# A nanobody against a bacterial DUF2914 domain

The target is a bacterial DUF2914 domain-containing protein, possibly just one domain of it. All structures and binding changes here come from computational modelling of the interface, and none is measured.

Target sequence: MRVEEIGEAVEVIALFHSGRLSPLKFRWRENVYRVMRIQGGWTTDEGLTRYHHFAVVAEGPDVYELSYNERGHDWRIEKVSLVG

Starting nanobody: EVQLVESGGGVVQPGGSLRLSCVASRITISKSRMAWYRQTPGNQRDWLATITKEDEAYYADSVKGRFTVSRDNAKNTVYLQMNSLRPEDTALYYCRDMREDYWGQGTLVTVSS

Predicted complex (target, then binder):
Amino acid sequence: MRVEEIGEAVEVIALFHSGRLSPLKFRWRENVYRVMRIQGGWTTDEGLTRYHHFAVVAEGPDVYELSYNERGHDWRIEKVSLVG
Amino acid sequence: EVQLVESGGGVVQPGGSLRLSCVASRITISKSRMAWYRQTPGNQRDWLATITKEDEAYYADSVKGRFTVSRDNAKNTVYLQMNSLRPEDTALYYCRDMREDYWGQGTLVTVSS
Repeated sequence: MRVEEIGEAVEVIALFHSGRLSPLKFRWRENVYRVMRIQGGWTTDEGLTRYHHFAVVAEGPDVYELSYNERGHDWRIEKVSLVG
Repeated sequence: EVQLVESGGGVVQPGGSLRLSCVASRITISKSRMAWYRQTPGNQRDWLATITKEDEAYYADSVKGRFTVSRDNAKNTVYLQMNSLRPEDTALYYCRDMREDYWGQGTLVTVSS
């Protein structure tokens, strides 16, 4: 397994339901990825800004780390874990 | 406007084979990641297979070893070869262009004796 650091802005459609945020699909480098499973979630803080992180599996074996900026309401793809 | 048209579905006995086709128009499939899904009534669409621009193929565990995705860029067509079919493979099968997130109308596969 190889991890690539990305750090790019992405467009995300997400669901806020019952106090939980869940990414449903994201557009990255000309492709729309549909989230098939969320493997994990965690938070980090930078100063007063909280980020919500999601490790997601889409259409394939790779795992994508998405982050949501709670202050700015924007999403990024931080890492891709390549299975191979 | 992009169109994806699936065909090749039908009724087959368990253990049988079918080859599905997805003919694309207004997109060039050689530049897209293409995927196959299936759906049963009352359920979400399940991802089955993806083929990349580089012809790398990925499969869901439920179909790995039985299904093969391929394409013919000259015919602008993606295929799904389905072998060793089981009754649980009965579903409506969809082709998807991941670049523009377009879907076909689906083709029905029924596996029953």

Numbering runs sequentially along each chain, without an antibody scheme.

The starting design sits across several target strands and loops. In its CDR3, Arg96 and Met98 hydrogen-bond to the backbone of target Val32, Arg99 forms a salt bridge with target Glu30, and Asp101 pairs with target Lys25 and Arg34. Binder Tyr37, Trp47 and Tyr58 lie along the target loop from Glu59 to Pro61. Substitutions always refer to the nanobody, and each candidate is built on the running best and compared with it.

## 1. Candidate T50R/R99E

With T50R/R99E, predicted affinity falls. No reliable pose emerges, so any explanation rests on the old contacts. Thr50 in CDR2 only grazes target Glu59, leaving uncertain room for arginine. Arg99 pairs with target Glu30, which a glutamate would probably repel. The starting design stays.

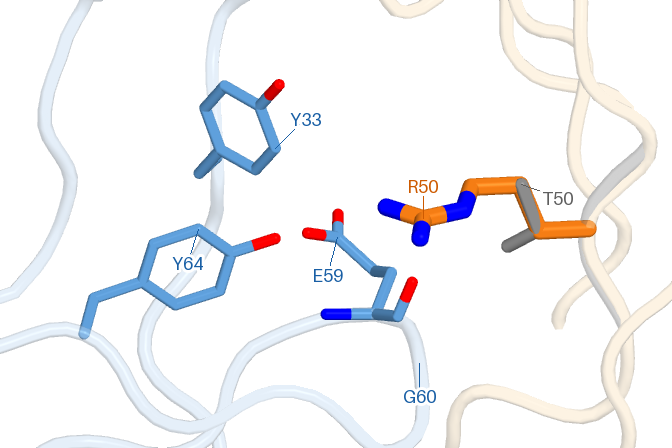
T50R overlaid on the earlier pose near target Tyr33, Glu59, Gly60 and Tyr64, with the old side chain gray, the new one orange and target residues blue. These views use one predicted model apiece and draw its polar contacts as dashes; only those that persist from model to model count as bonds in the text.

## 2. Candidate Y58R/R99G

Predicted affinity falls for Y58R/R99G, and the model cannot place the binder with confidence. Arginine puts a charge where Tyr58 rests on nonpolar target Pro61, while glycine removes the side chain that pairs with target Glu30. Either could be costly, and neither is kept.

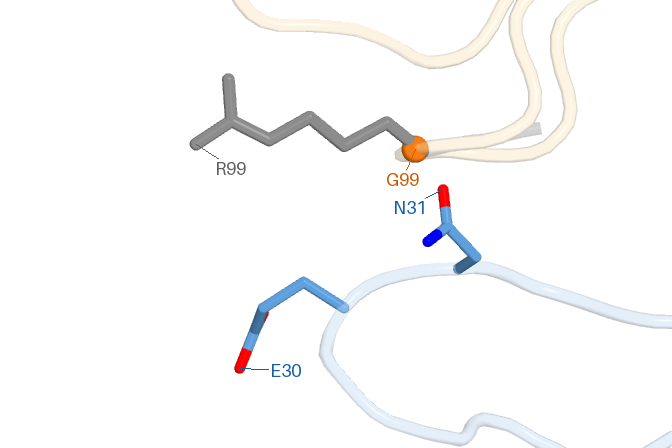
R99G beside target Glu30 and Asn31.

## 3. Candidate Y58K/R96K

Y58K/R96K lowers predicted affinity and is set aside. The pose is uncertain. Arg96 links the backbone of target Val32 with the carboxylate of target Glu59; lysine keeps the charge but may lack the reach and geometry for both. Lys58 also gives up the ring against target Pro61.

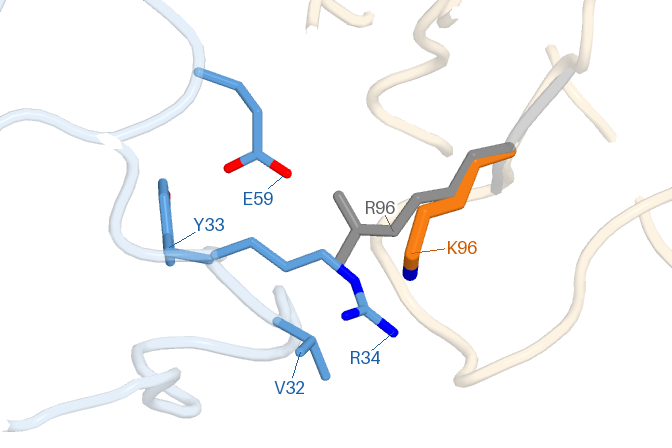
R96K overlaid on the earlier pose among target Val32, Tyr33, Arg34 and Glu59.

## 4. Candidate Y58Q/R99Y

For Y58Q/R99Y, predicted affinity drops, with no dependable pose. Tyrosine cannot reproduce the salt bridge from Arg99 to target Glu30, and glutamine offers target Pro61 a more polar partner. Their separate effects are unknown, and the starting design remains the running best.

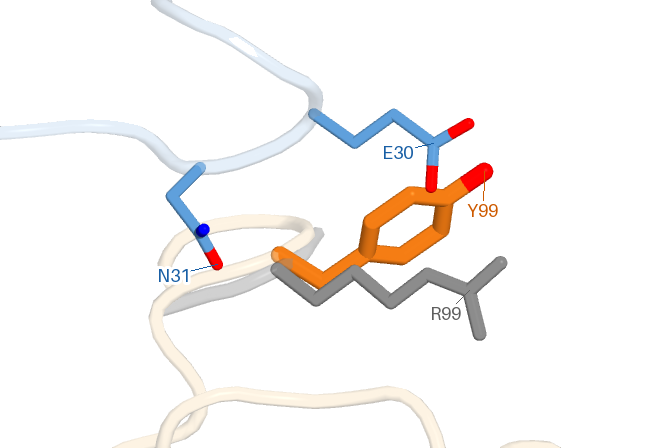
R99Y next to target Glu30 and Asn31.

## 5. Candidate Y58T/R99S/D101T

The Y58T/R99S/D101T candidate loses predicted affinity and is dropped. Its placement is unresolved, but the substitutions remove the CDR3 charges that pair with target Glu30, Lys25 and Arg34, and shrink the side chain at target Pro61. Short hydroxyl groups probably replace those interactions poorly.

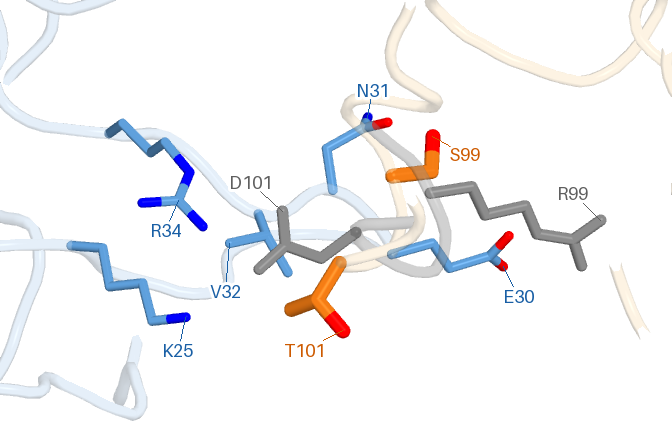
R99S and D101T overlaid on the earlier pose near target Lys25, Glu30, Val32 and Arg34.

## 6. Candidate E56I/M98S/R99K

With E56I/M98S/R99K, predicted affinity rises, giving a new running best. Ser98 keeps the backbone hydrogen bond to target Val32 and trades methionine's packing on target Tyr33 and Glu59 for a hydrogen bond to target Asn31. Lys99 preserves both the Glu30 salt bridge and its backbone's bond to target Arg27. Position 56 in CDR2 makes no lasting contact before or after.

Nearby, binder Arg33 leaves target Asn31 and bonds to the Glu59 backbone, while Tyr58 gains contact with target Gly60. The smaller serine may make room for this rearrangement, though the three substitutions share the credit.

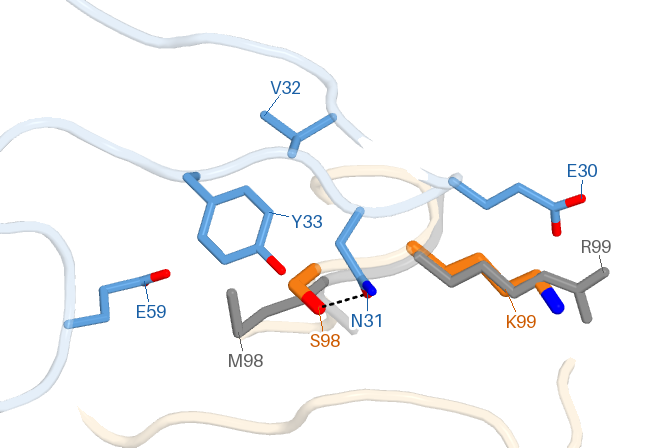
M98S and R99K with target Glu30, Asn31, Val32, Tyr33 and Glu59.

## 7. Candidate S32N/K53S

S32N/K53S raises predicted affinity, and both substitutions carry forward. Neither position 32 in CDR1 nor position 53 in CDR2 touches the target consistently in either design, so the contacts do not explain the gain.

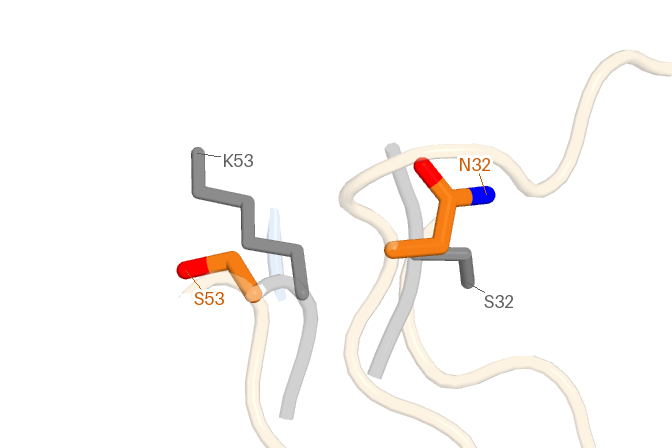
S32N and K53S, with no target residue near enough to draw.

## 8. Candidate T50I/D55G

Predicted affinity falls with T50I/D55G, leaving candidate 7 as the running best. In that design Thr50 hydrogen-bonds to the backbone of target Glu59; isoleucine lacks the hydroxyl and packs against the residue instead. Binder Arg33 gains a hydrogen bond to target Tyr33. Position 55 stays clear of the target, although glycine could loosen CDR2. The cost cannot be assigned to either substitution.

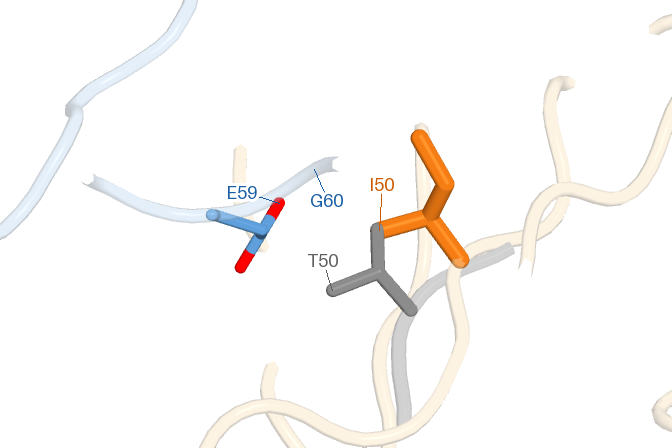
T50I beside target Glu59 and Gly60.

## 9. Candidate T50I/Y58I/E100F

T50I/Y58I/E100F brings a large rise in predicted affinity and becomes the running best. Ile50 again exchanges a hydrogen bond for packing on target Glu59. Ile58 keeps the contact with target Pro61 but releases Gly60. In CDR3, Glu100 only brushes target Arg27, and Phe100 has no persistent partner.

Elsewhere, binder Arg33 gains a salt bridge with target Glu59 and stops packing on target Tyr33. Framework Gln44 packs on target Met36 and bonds to its backbone, while Trp47 loses contact with Met36 and Arg96 stops packing on target Arg34. The two isoleucines may fit the target loop better together. Since T50I also appears in candidate 8, its value may depend on the accompanying substitutions.

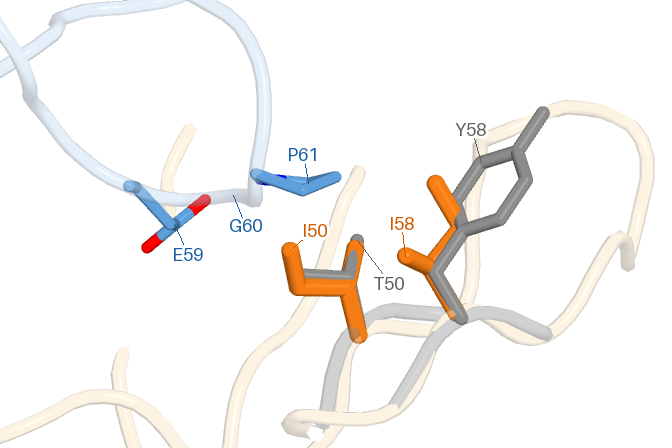
Y58I and T50I by target Glu59, Gly60 and Pro61, with the old binder overlaid on the new pose.

## 10. Candidate I50T/S98M/K99R

Under I50T/S98M/K99R, which restores three starting residues, predicted affinity falls sharply. Thr50 scarcely reaches target Glu59. Met98 packs on target Tyr33 and Glu59 but loses the hydrogen bond that Ser98 now makes to Glu59. Arg99 keeps its backbone bond to target Arg27 without the Glu30 salt bridge.

Binder Arg33 loses its hydrogen bond and salt bridge to Glu59, and Tyr37 its packing there. Renewed packing of Arg96 and Trp103 on target Arg34 apparently cannot compensate. Candidate 9 stays.

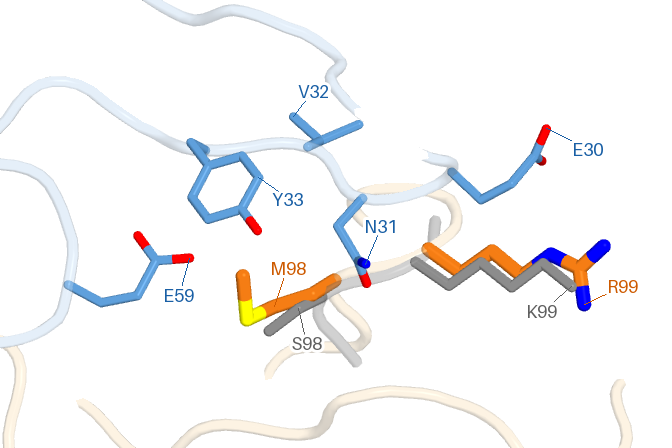
S98M and K99R with target Glu30, Asn31, Val32, Tyr33 and Glu59.

## 11. Candidate S30R/S98M

Predicted affinity drops steeply for S30R/S98M, which is not kept. Position 30 in CDR1 has no stable contact as either residue. Met98 again replaces serine's bond to target Glu59 with packing, and binder Arg33 again loses its links to Glu59. Arg96 and Trp103 settle on target Arg34, while Gln44 stops packing on target Met36. The repeated pattern suggests that methionine disturbs the polar network around Glu59.

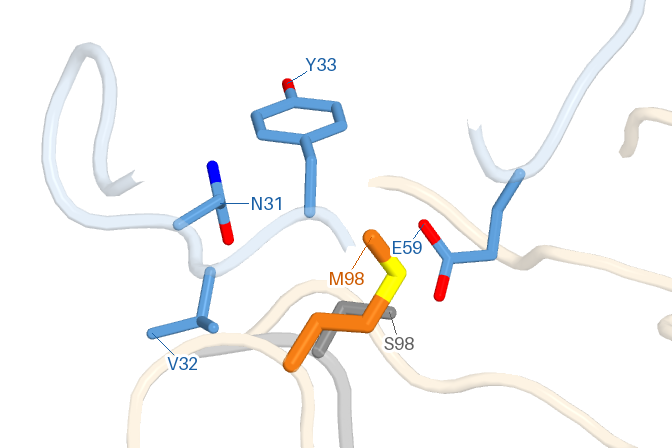
S98M among target Asn31, Val32, Tyr33 and Glu59.

## 12. Candidate A35Y/I50S/D101N

A35Y/I50S/D101N produces a large fall in predicted affinity, so candidate 9 holds. No trustworthy pose is available. Ala35 in CDR1 lies at the edge of target Glu59, where tyrosine may crowd the site, and Ser50 offers less packing surface than isoleucine. Asn101 keeps roughly aspartate's shape but lacks the charge that pairs with target Lys25 and Arg34.

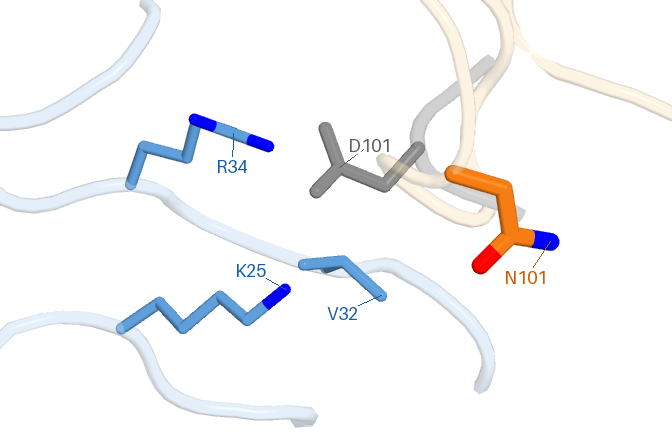
D101N overlaid on the earlier pose near target Lys25, Val32 and Arg34.

## 13. Candidate D55G/S98M/K99R

With D55G/S98M/K99R, predicted affinity falls heavily and the running best is unchanged. Position 55 remains out of contact. Arg99 retains the salt bridge to target Glu30 and adds packing there, so that pairing is not enough. Met98 and binder Arg33 show the same losses at target Glu59, Arg96 and Trp103 return to target Arg34, and Gln44 loses its bond to the target Met36 backbone. S98M is the likeliest common cause in candidates 10, 11 and 13, although none tests it alone.

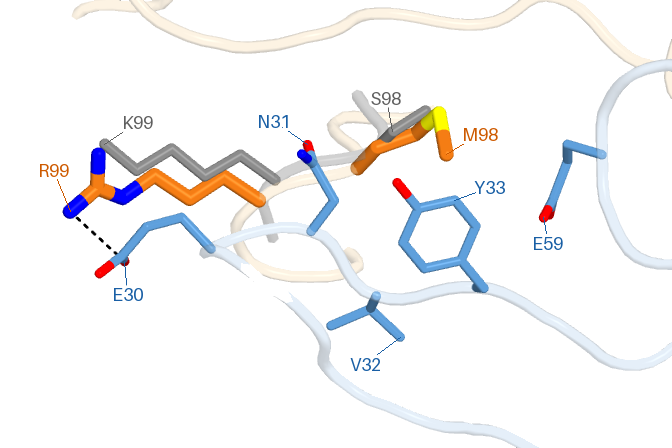
S98M and K99R beside target Glu30, Asn31, Val32, Tyr33 and Glu59.

## 14. Candidate I58L/S98R

I58L/S98R cuts predicted affinity sharply and is discarded. The model finds no convincing pose. Leucine changes the branching of the side chain against target Pro61. Arginine could in principle pair with target Glu59, but may be too bulky for serine's place beside the target Val32 backbone.

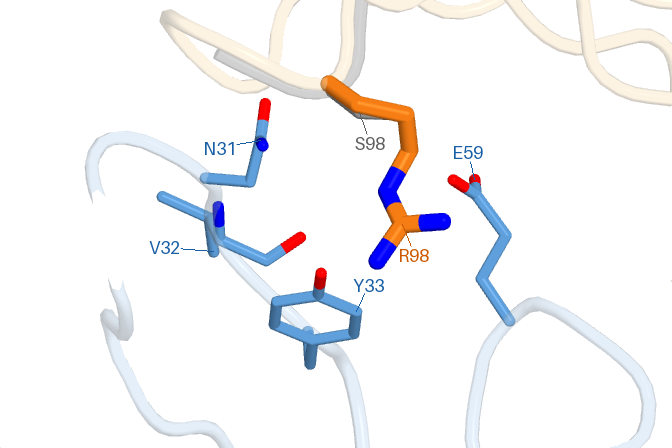
S98R overlaid on the earlier pose among target Asn31, Val32, Tyr33 and Glu59.

## 15. Candidate A35Q/S98A

For A35Q/S98A, the fall in predicted affinity is large, and candidate 9 remains. The binder's position is uncertain. Ala98 is small but lacks the hydroxyl for bonding to target Glu59, while Gln35 adds bulk near the same residue. Either change could disrupt that site.

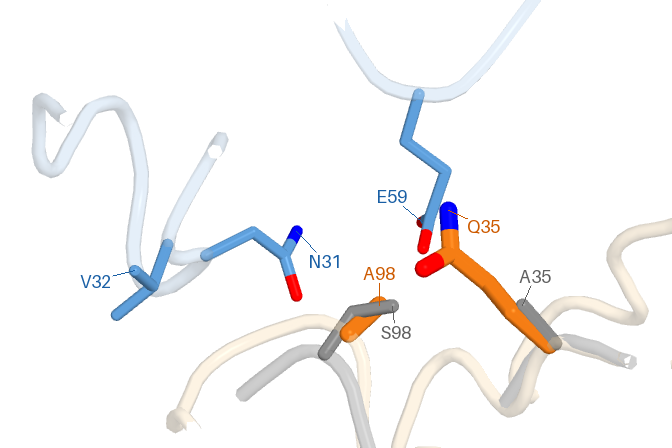
S98A and A35Q overlaid on the earlier pose near target Asn31, Val32 and Glu59.

## 16. Candidate I50L/R96N/S98G

Predicted affinity falls steeply with I50L/R96N/S98G, which is not retained. The binder adopts a different pose. Leu50 packs on target Pro61 instead of Glu59, Asn96 has no consistent contact, and Gly98 only skims target Leu82. Positions 96 and 98 both lose their bonds to target Val32 and Glu59, which suggests that they help hold CDR3 in register.

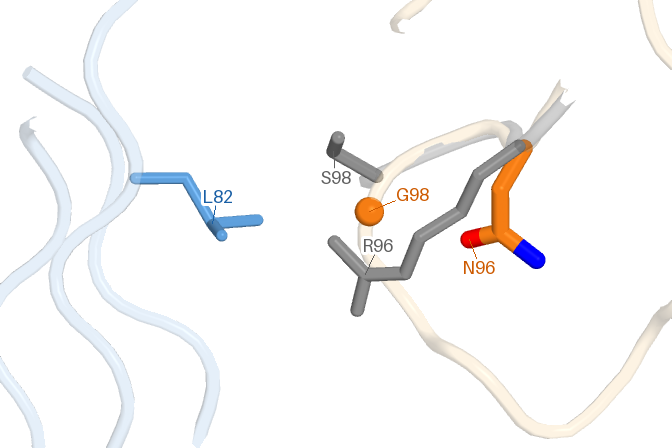
R96N and S98G with target Leu82, with the old binder overlaid on the new pose.

## The resulting design

The overall best is candidate 9, carrying S32N/T50I/K53S/E56I/Y58I/M98S/R99K/E100F. Its predicted affinity is far above the starting design's, and its interface is modelled with confidence.

Final nanobody: EVQLVESGGGVVQPGGSLRLSCVASRITISKNRMAWYRQTPGNQRDWLAIITSEDIAIYADSVKGRFTVSRDNAKNTVYLQMNSLRPEDTALYYCRDSKFDYWGQGTLVTVSS

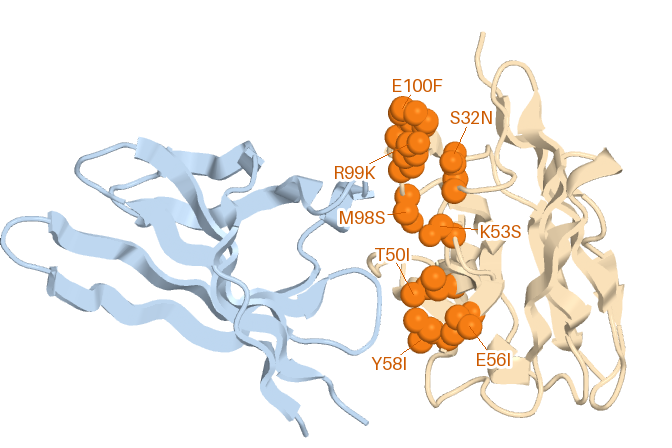
The whole final complex, with the target pale blue, the binder pale orange and side chains that differ from the start as orange spheres.

## What the predictions favor

The predictions favor a binder organized around target Glu59, with salt bridges from Arg33 and Arg96, hydrogen bonds from Tyr37 and Ser98, and packing from Trp47 and Ile50. Nonpolar Ile58 covers target Pro61, and Gln44 extends the interface to target Met36.

Along CDR3, the preferred pattern is arginine at 96 and a small, hydrogen-bonding serine at 98, both tied to the target Val32 backbone. A positive charge at 99 meets target Glu30, and a negative charge at 101 meets target Lys25 and Arg34.

The predictions argue against removing those charges, adding bulk at 35 or 98, stripping the hydroxyl from 98, or putting polar or charged replacements at 58. Every candidate combines substitutions, so these preferences are inferences, best supported for serine over methionine at 98.